Researcher: A tyrosine sits among leucines, serines and acidic residues on a helical face of our target, the cyanobacterial heterocyst frequency control protein PatD. I want to understand what that face needs from a 70-residue minibinder.

The target sequence is: MMLFDEAIYGGLRSHSESMLAQVSEPGENCAGRAELQPIFAQLQQQFQQQIVTLNLEGLEGAIASLLASLHTEMGKQIRLLGMDLMFLQTARQPETRQQRLTQIGDRLRLLISYCDAAMSIGTKEEG

The starting binder is: SKPKEMEKLLSAARKILVNQGALSEEDKAEAEKLKKESPVKLRDFLIKKAKQNAPKELAEILVEFLSKVQ

A model of the two together, with the target as the first chain:
């Protein structure tokens, strides 16, 4: 049987929320940046080990295709997020740093939405 | 067999929209009514609600897949 365990998407969601909290903190200096990289590494590992490897063969047809599209979009946002974090590390101007932080936050909110969508497909229906 | 897959897609899209808070209680009742009438009518309703109330990028995914329904 192939019901989705909440942990598959819940873990990615939790890491995304932790990063979002860091990005939303006032005081944009070392503390926020220092915590983002370790959480991002965990987020990447969660995606690669739990989601990319997920066997969709038990979910036939349109559902598997929809989940595959969500996974592709997750991967895209994670890759772009990694680039944003690299640019944040080299940004010195406050305006440039704020622009990167805003974009990072937007990507994290989207990742959270993708996780929630995937979990709603895999859970028992709520009618 | 393809009509059954399209009904599963409509059900999945509806679940996603409910979970995103994109359907009011009135919307949920309307969706149930439209499900009985026509997959095309339900499809159009869900596309509308996705565009109005879901995050843009998620709505685009849902619209792409919902458009495959008849």
């Amino acid at each position: 049987m192939m019901l989705f365990d909440e942990a598959i998407y819940g873990g990615l969601r939790s890491h995304s929320e932790s990063m979002l909290a860091q990005v939303s903190e006032p005081g944009e200096n070392c503390a926020g940046r220092a915590e983002l990289q370790p959480i991002f590494a965990q987020l990447q590992q969660q995606f690669q080990q739990q989601i990319v490897t997920l066997n969709l063969e038990g979910l036939e047809g349109a559902i598997a295709s929809l989940l595959a599209s969500l996974h592709t979009e997750m991967g895209k946002q994670i890759r772009l997020l990694g680039m944003d974090l690299m640019f944040l590390q080299t940004a010195r101007q406050p305006e440039t740093r704020q622009q990167r932080l805003t974009q990072i936050g937007d990507r994290l909110r989207l990742l959270i939405s993708y996780c929630d969508a995937a979990m709603s497909i895999g859970t028992k229906e709520e009618g | 067999s393809k009509p059954k897959e399209m009904e599963k897609l409509l059900s999945a899209a509806r679940k996603i929209l409910v979970n995103q808070g994109a359907l009011s209680e009135e919307d949920k009742a309307e969706a149930e009514k439209l499900k009985k009438e026509s997959p095309v009518k339900l499809r159009d309703f869900l596309i509308k609600k996705a565009k109005q109330n879901a995050p843009k990028e998620l709505a685009e995914i849902l619209v792409e897949f919902l458009s495959k329904v008849q």

Modeller: That tyrosine is the target's Tyr114, and the binder meets the surrounding surface with helices 1 and 4. All structures and outcomes here come from computation, and none from measurement. Each mutant is compared with the parent sequence, meaning the best design up to that point.

Researcher: What happens on changing the binder's glutamate 57 to leucine?

Modeller: The mutant is predicted to bind far worse. Glu57, in helix 4, rests against the target's Leu110, whereas leucine only grazes target residues Gln77, Leu110 and Tyr114. A hydrophobic neighbor apparently does not guarantee that a hydrophobic replacement will fit.

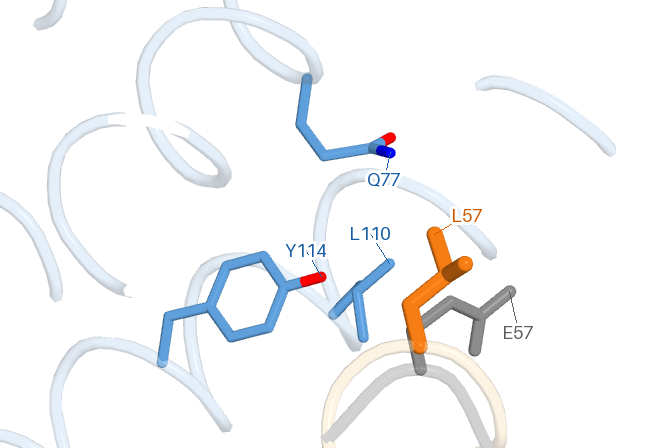
Glutamate 57 to leucine, with the old side chain in gray, the new one in orange, and target residues Gln77, Leu110 and Tyr114 in blue. Only one of the repeated predictions is pictured each time, with dashes for its possible hydrogen bonds; the discussion ignores those that don't recur across predictions.

Researcher: And methionine 6 to aspartate?

Modeller: It ranks higher, and Asp6 joins the parent sequence. Neither side chain at this helix 1 position makes a lasting contact with the target, so the contacts do not explain the gain. A negative charge near the start of a helix can stabilize it, but that is only a possibility here.

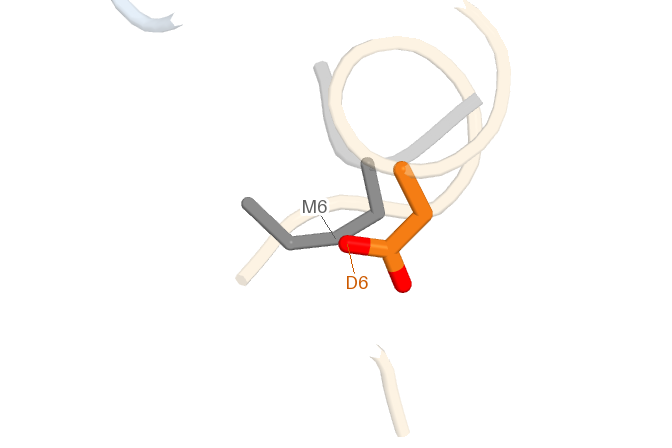
Methionine 6 to aspartate, with no target residue near enough to draw.

Researcher: How about isoleucine 61 to tyrosine?

Modeller: Predicted affinity is much lower. Ile61, in helix 4, lies against the target's Glu73. Tyrosine also reaches target Leu70 and Tyr114, but the binder shifts. Helix 1 picks up contacts with target Leu66, Asp116 and Ile121, while binder Lys8 loses its salt bridge to target Glu60 and binder Ile16 leaves Ile121. The ring may fit only by displacing the rest of the interface.

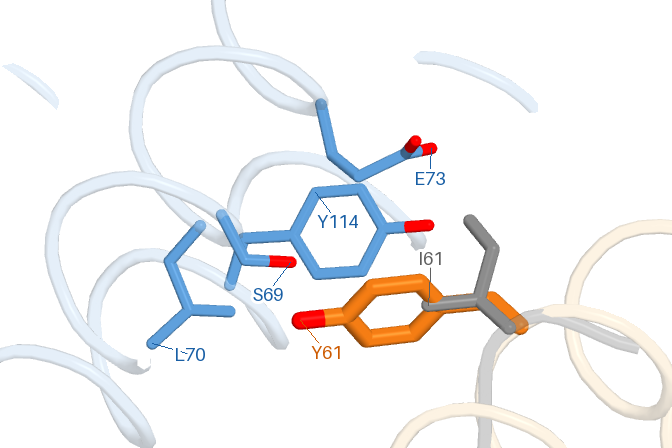
Isoleucine 61 to tyrosine, with the old binder laid onto the new pose beside target Ser69, Leu70, Glu73 and Tyr114.

Researcher: What does leucine 58 to tryptophan do?

Modeller: It ranks about level with the parent sequence, which keeps Leu58. From helix 4, leucine touches the target's Tyr114 and Ala117. Tryptophan retains these, reaches target Leu70 and hydrogen-bonds to target Ser113. Meanwhile binder Gln20 loses its hydrogen bond to the Ser113 backbone, and binder Ile16 parts from target Ile121. The gains and losses plausibly cancel.

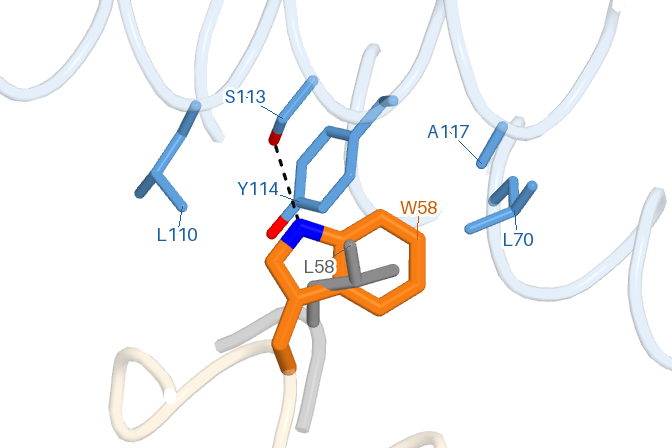
Leucine 58 to tryptophan, with target Leu70, Leu110, Ser113, Tyr114 and Ala117.

Researcher: And isoleucine 61 to lysine?

Modeller: The calculation strongly disfavors it. Isoleucine sits against the target's Glu73, so a salt bridge might seem within reach, yet the mutant cannot be placed reliably on the target. There are no new contacts to interpret, though the result suggests that compact nonpolar packing matters more here than an opposite charge.

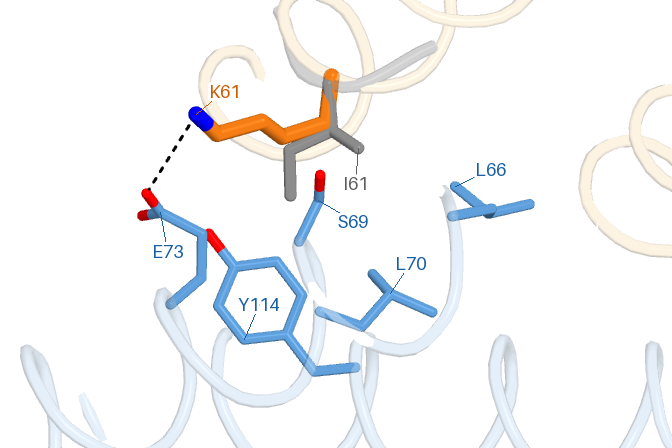
Isoleucine 61 to lysine, with target Leu66, Ser69, Leu70, Glu73 and Tyr114.

Researcher: What about glutamate 57 to tyrosine?

Modeller: That mutant is far inferior by the score. Tyrosine leans on the target's Leu110 as glutamate does, and binder Glu5 even gains a hydrogen bond to the backbone of target Ala62. The contacts leave this drop unexplained.

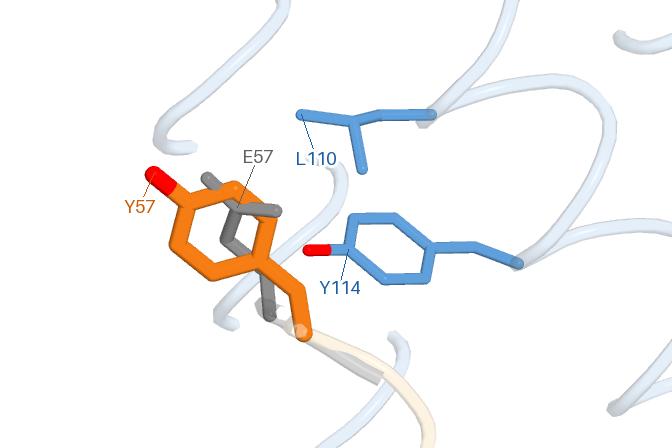
Glutamate 57 to tyrosine, beside target Leu110 and Tyr114.

Researcher: How does phenylalanine 65 to tryptophan fare?

Modeller: It ranks much lower. The binder's Phe65, in helix 4, covers the target's Ser65, Leu66 and Ser69. Tryptophan trades Ser65 for target Leu70 and hydrogen-bonds to Ser69, but the binder settles into a different position. Despite fresh contacts along helix 1, binder Lys8 loses its salt bridge to target Glu60, and binder Ile16 comes off target Ile121. The larger ring is probably too bulky for the original arrangement.

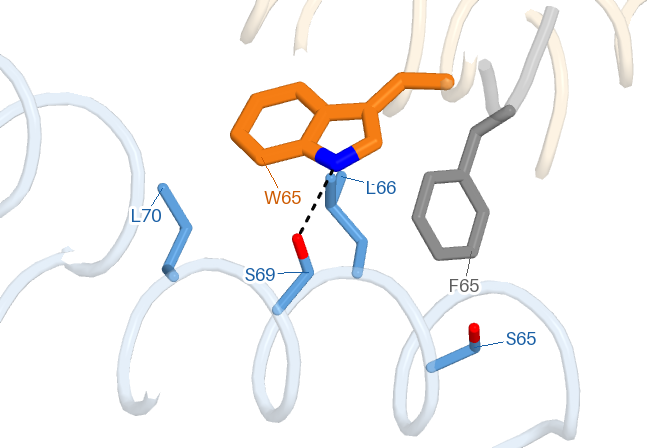
Phenylalanine 65 to tryptophan, with target Ser65, Leu66, Ser69 and Leu70.

Researcher: And leucine 58 to phenylalanine?

Modeller: Predicted affinity is far lower. The ring keeps leucine's contacts with target Tyr114 and Ala117, while binder Pro55 now meets target Leu110 and binder Ile61 meets Tyr114. Nothing there accounts for the loss. Size alone cannot either, since the larger tryptophan is tolerated.

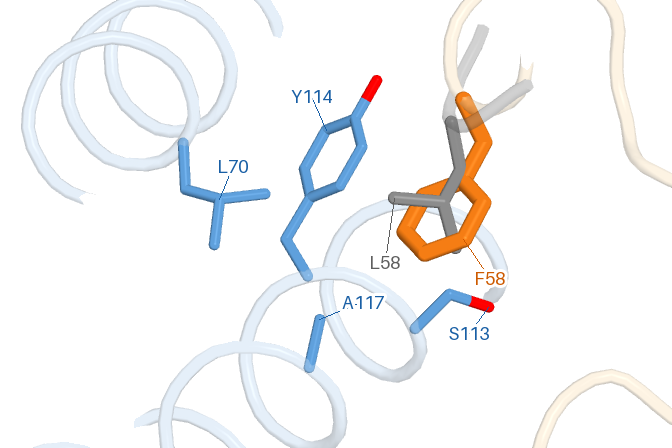
Leucine 58 to phenylalanine, with target Leu70, Ser113, Tyr114 and Ala117.

Researcher: What follows from changing isoleucine 16 to threonine?

Modeller: It is predicted to bind much worse. Ile16, in helix 1, spans the target's Ala117 and Ile121, and threonine holds only Ala117. New hydrogen bonds from binder Glu5 to the target's Ala62 backbone and from binder Asn19 to target Ser120 do not compensate. A smaller, polar side chain seems to cover this nonpolar patch poorly.

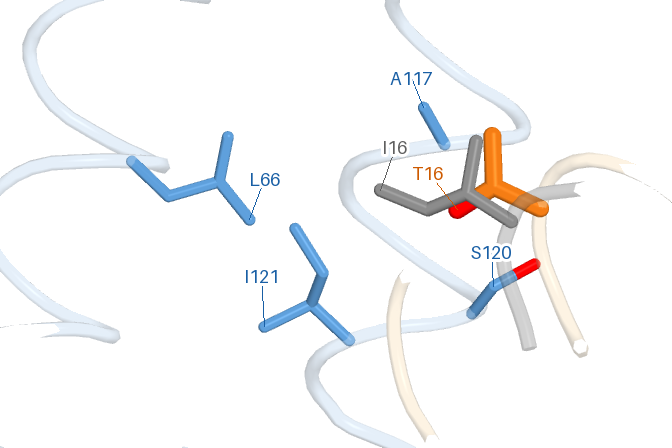
Isoleucine 16 to threonine, with target Leu66, Ala117, Ser120 and Ile121.

Researcher: And isoleucine 16 to leucine?

Modeller: This is heavily disfavored by the calculation. Where isoleucine nestles against target Ala117 and Ile121, the leucine mutant yields no dependable bound structure. The two side chains are isomers, so I infer that the position is sensitive to branching as well as hydrophobicity.

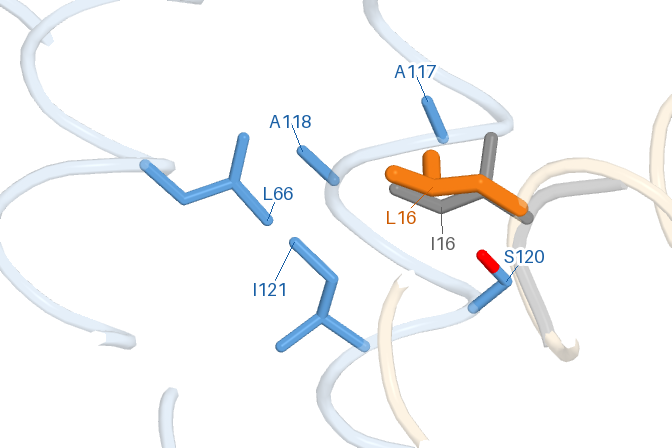
Isoleucine 16 to leucine, with the mutant laid onto the earlier design's pose beside target Leu66, Ala117, Ala118, Ser120 and Ile121.

Researcher: What about glutamate 57 to serine?

Modeller: It ranks far below the parent sequence. Glutamate's packing against target Leu110 gives way to faint contact with Leu110 and Tyr114, and binder Leu58 loses its hold on Tyr114. Leucine, tyrosine and serine all fare badly here, so glutamate's charge or its particular reach may matter, although no salt bridge appears.

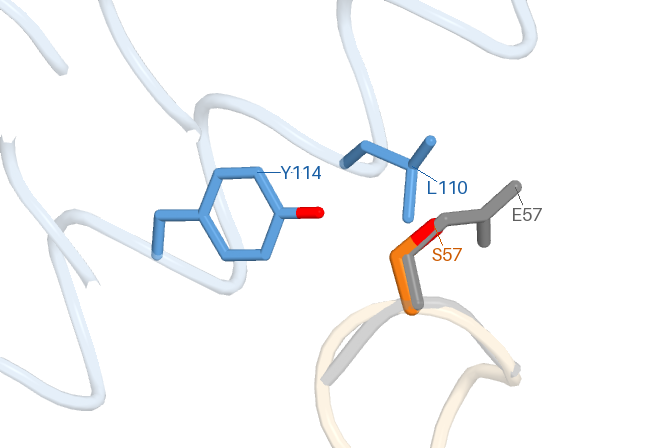
Glutamate 57 to serine, beside target Leu110 and Tyr114.

Researcher: How does asparagine 19 to arginine compare?

Modeller: Predicted affinity is higher, and Arg19 is carried forward with Asp6. In the parent sequence, this helix 1 asparagine only brushes the target's Asp116, Ala117 and Ser120. Arginine lies against target Asp116 and Met119 and forms a salt bridge with Asp116. Its length and positive charge likely turn a marginal contact into a useful one.

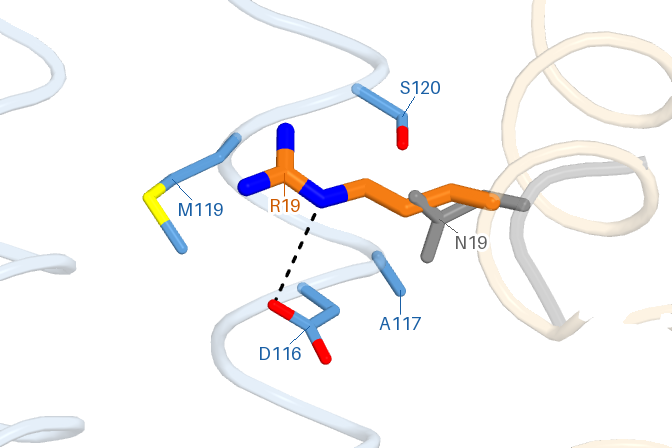
Asparagine 19 to arginine, with target Asp116, Ala117, Met119 and Ser120.

Researcher: And phenylalanine 65 to histidine?

Modeller: The calculation favors it, so His65 enters the parent sequence. Histidine preserves the packing against target Ser65, Leu66 and Ser69 and adds a hydrogen bond to Ser69, though binder Glu5 loses touch with target Ala62. Tryptophan also bonds to Ser69, so that bond alone is not enough. The advantage probably lies in making it from a ring small enough to leave the binder in place.

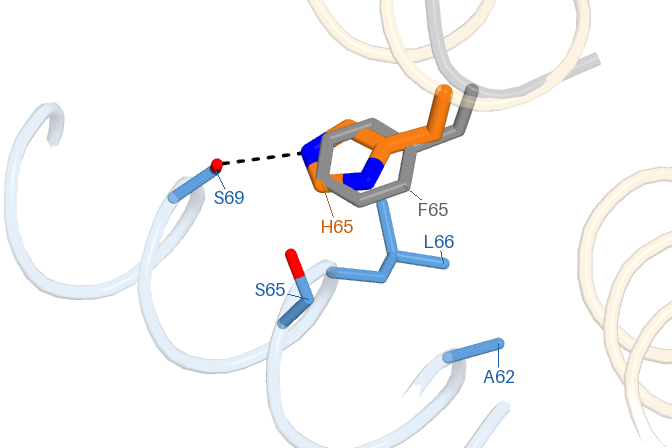
Phenylalanine 65 to histidine, with target Ala62, Ser65, Leu66 and Ser69.

Researcher: What does glutamine 20 to glutamate do?

Modeller: Predicted affinity is essentially unchanged, and Gln20 stays. From helix 1, glutamine hydrogen-bonds to the backbone of target Ser113. Glutamate also bonds to Ser113 but brings a negative charge near target Asp116, while binder Lys8 gains a salt bridge to target Glu60. The repulsion and attraction may offset each other.

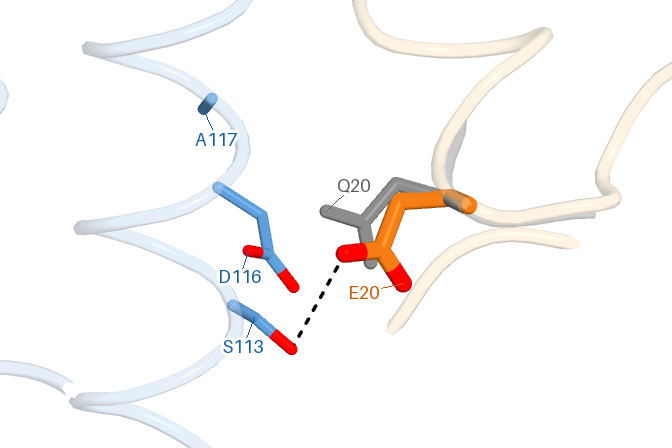
Glutamine 20 to glutamate, with target Ser113, Asp116 and Ala117.

Researcher: How about isoleucine 16 to phenylalanine?

Modeller: By the score it is greatly inferior. The ring keeps target Ala117 but loses Ile121, and a salt bridge gained between binder Lys8 and target Glu60 does not rescue it. With smaller, isomeric and larger replacements all disfavored, this patch appears to need isoleucine's particular shape.

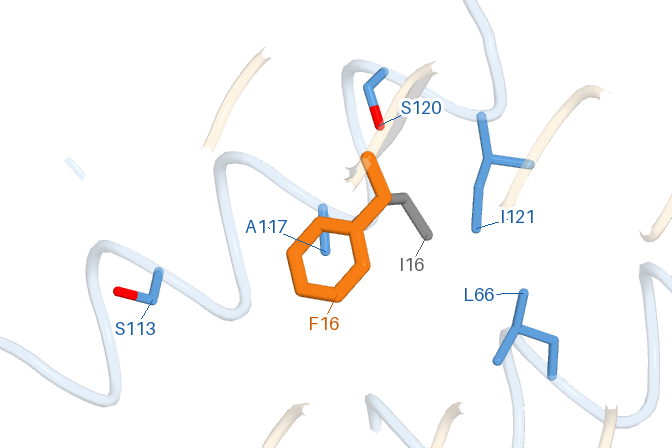
Isoleucine 16 to phenylalanine, with target Leu66, Ser113, Ala117, Ser120 and Ile121.

Researcher: And isoleucine 61 to phenylalanine?

Modeller: This mutant is predicted to bind far worse. Isoleucine contacts the target's Glu73 and Tyr114, whereas phenylalanine turns to target Leu66, Ser69 and Leu70. Binder His65 loses target Ser65. On helix 1, Lys8 gives up target Ile63 and gains a salt bridge with target Glu60, and Glu5 regains target Ala62. As with tyrosine, a ring here seems to disturb the surrounding fit.

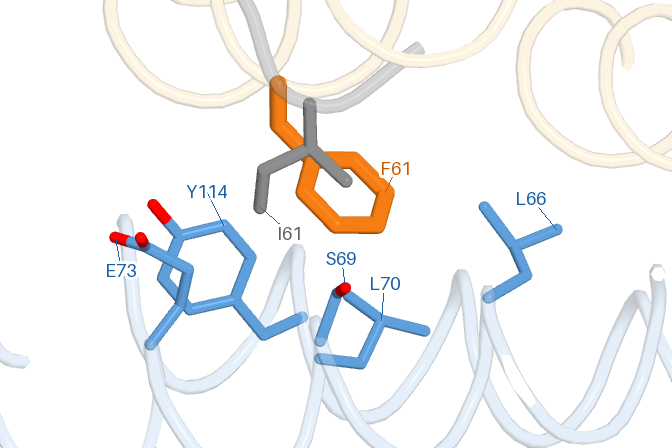
Isoleucine 61 to phenylalanine, with target Leu66, Ser69, Leu70, Glu73 and Tyr114.

Researcher: Which design ranks highest overall?

Modeller: The one combining methionine 6 to aspartate, asparagine 19 to arginine and phenylalanine 65 to histidine. It ranks far above the starting binder, and its interface is predicted with confidence.

Its sequence is: SKPKEDEKLLSAARKILVRQGALSEEDKAEAEKLKKESPVKLRDFLIKKAKQNAPKELAEILVEHLSKVQ

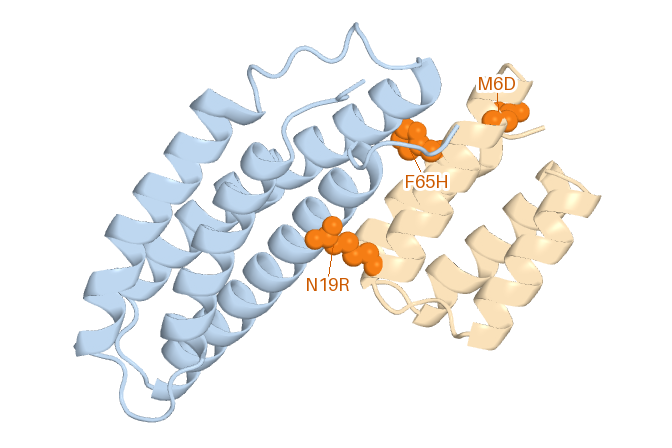
The whole final complex, with the target in pale blue, the binder in pale orange, and side chains that differ from the start as orange spheres.

Researcher: So what does this target want from a binder?

Modeller: On binder helix 1, the predictions favor isoleucine at 16 against target Ala117 and Ile121, and a long, positive side chain at 19 reaching target Asp116, even with target Arg13 nearby. Position 20 can hydrogen-bond to target Ser113 as either glutamine or glutamate. Aspartate is preferred to methionine at 6, for reasons the contacts do not show.

On helix 4, they favor glutamate at 57 against target Leu110, and isoleucine at 61 against target Glu73 and Tyr114. Leucine at 58 also meets Tyr114, with tryptophan tolerated in its place. Position 65 does best with histidine, a compact ring that can hydrogen-bond to target Ser69.

The predictions argue against replacing binder Ile16 or Glu57, and against aromatic rings or lysine at 61, phenylalanine at 58 and tryptophan at 65. Several of those mutants add contacts and still rank far lower, so judge a new contact together with what happens across the rest of the interface.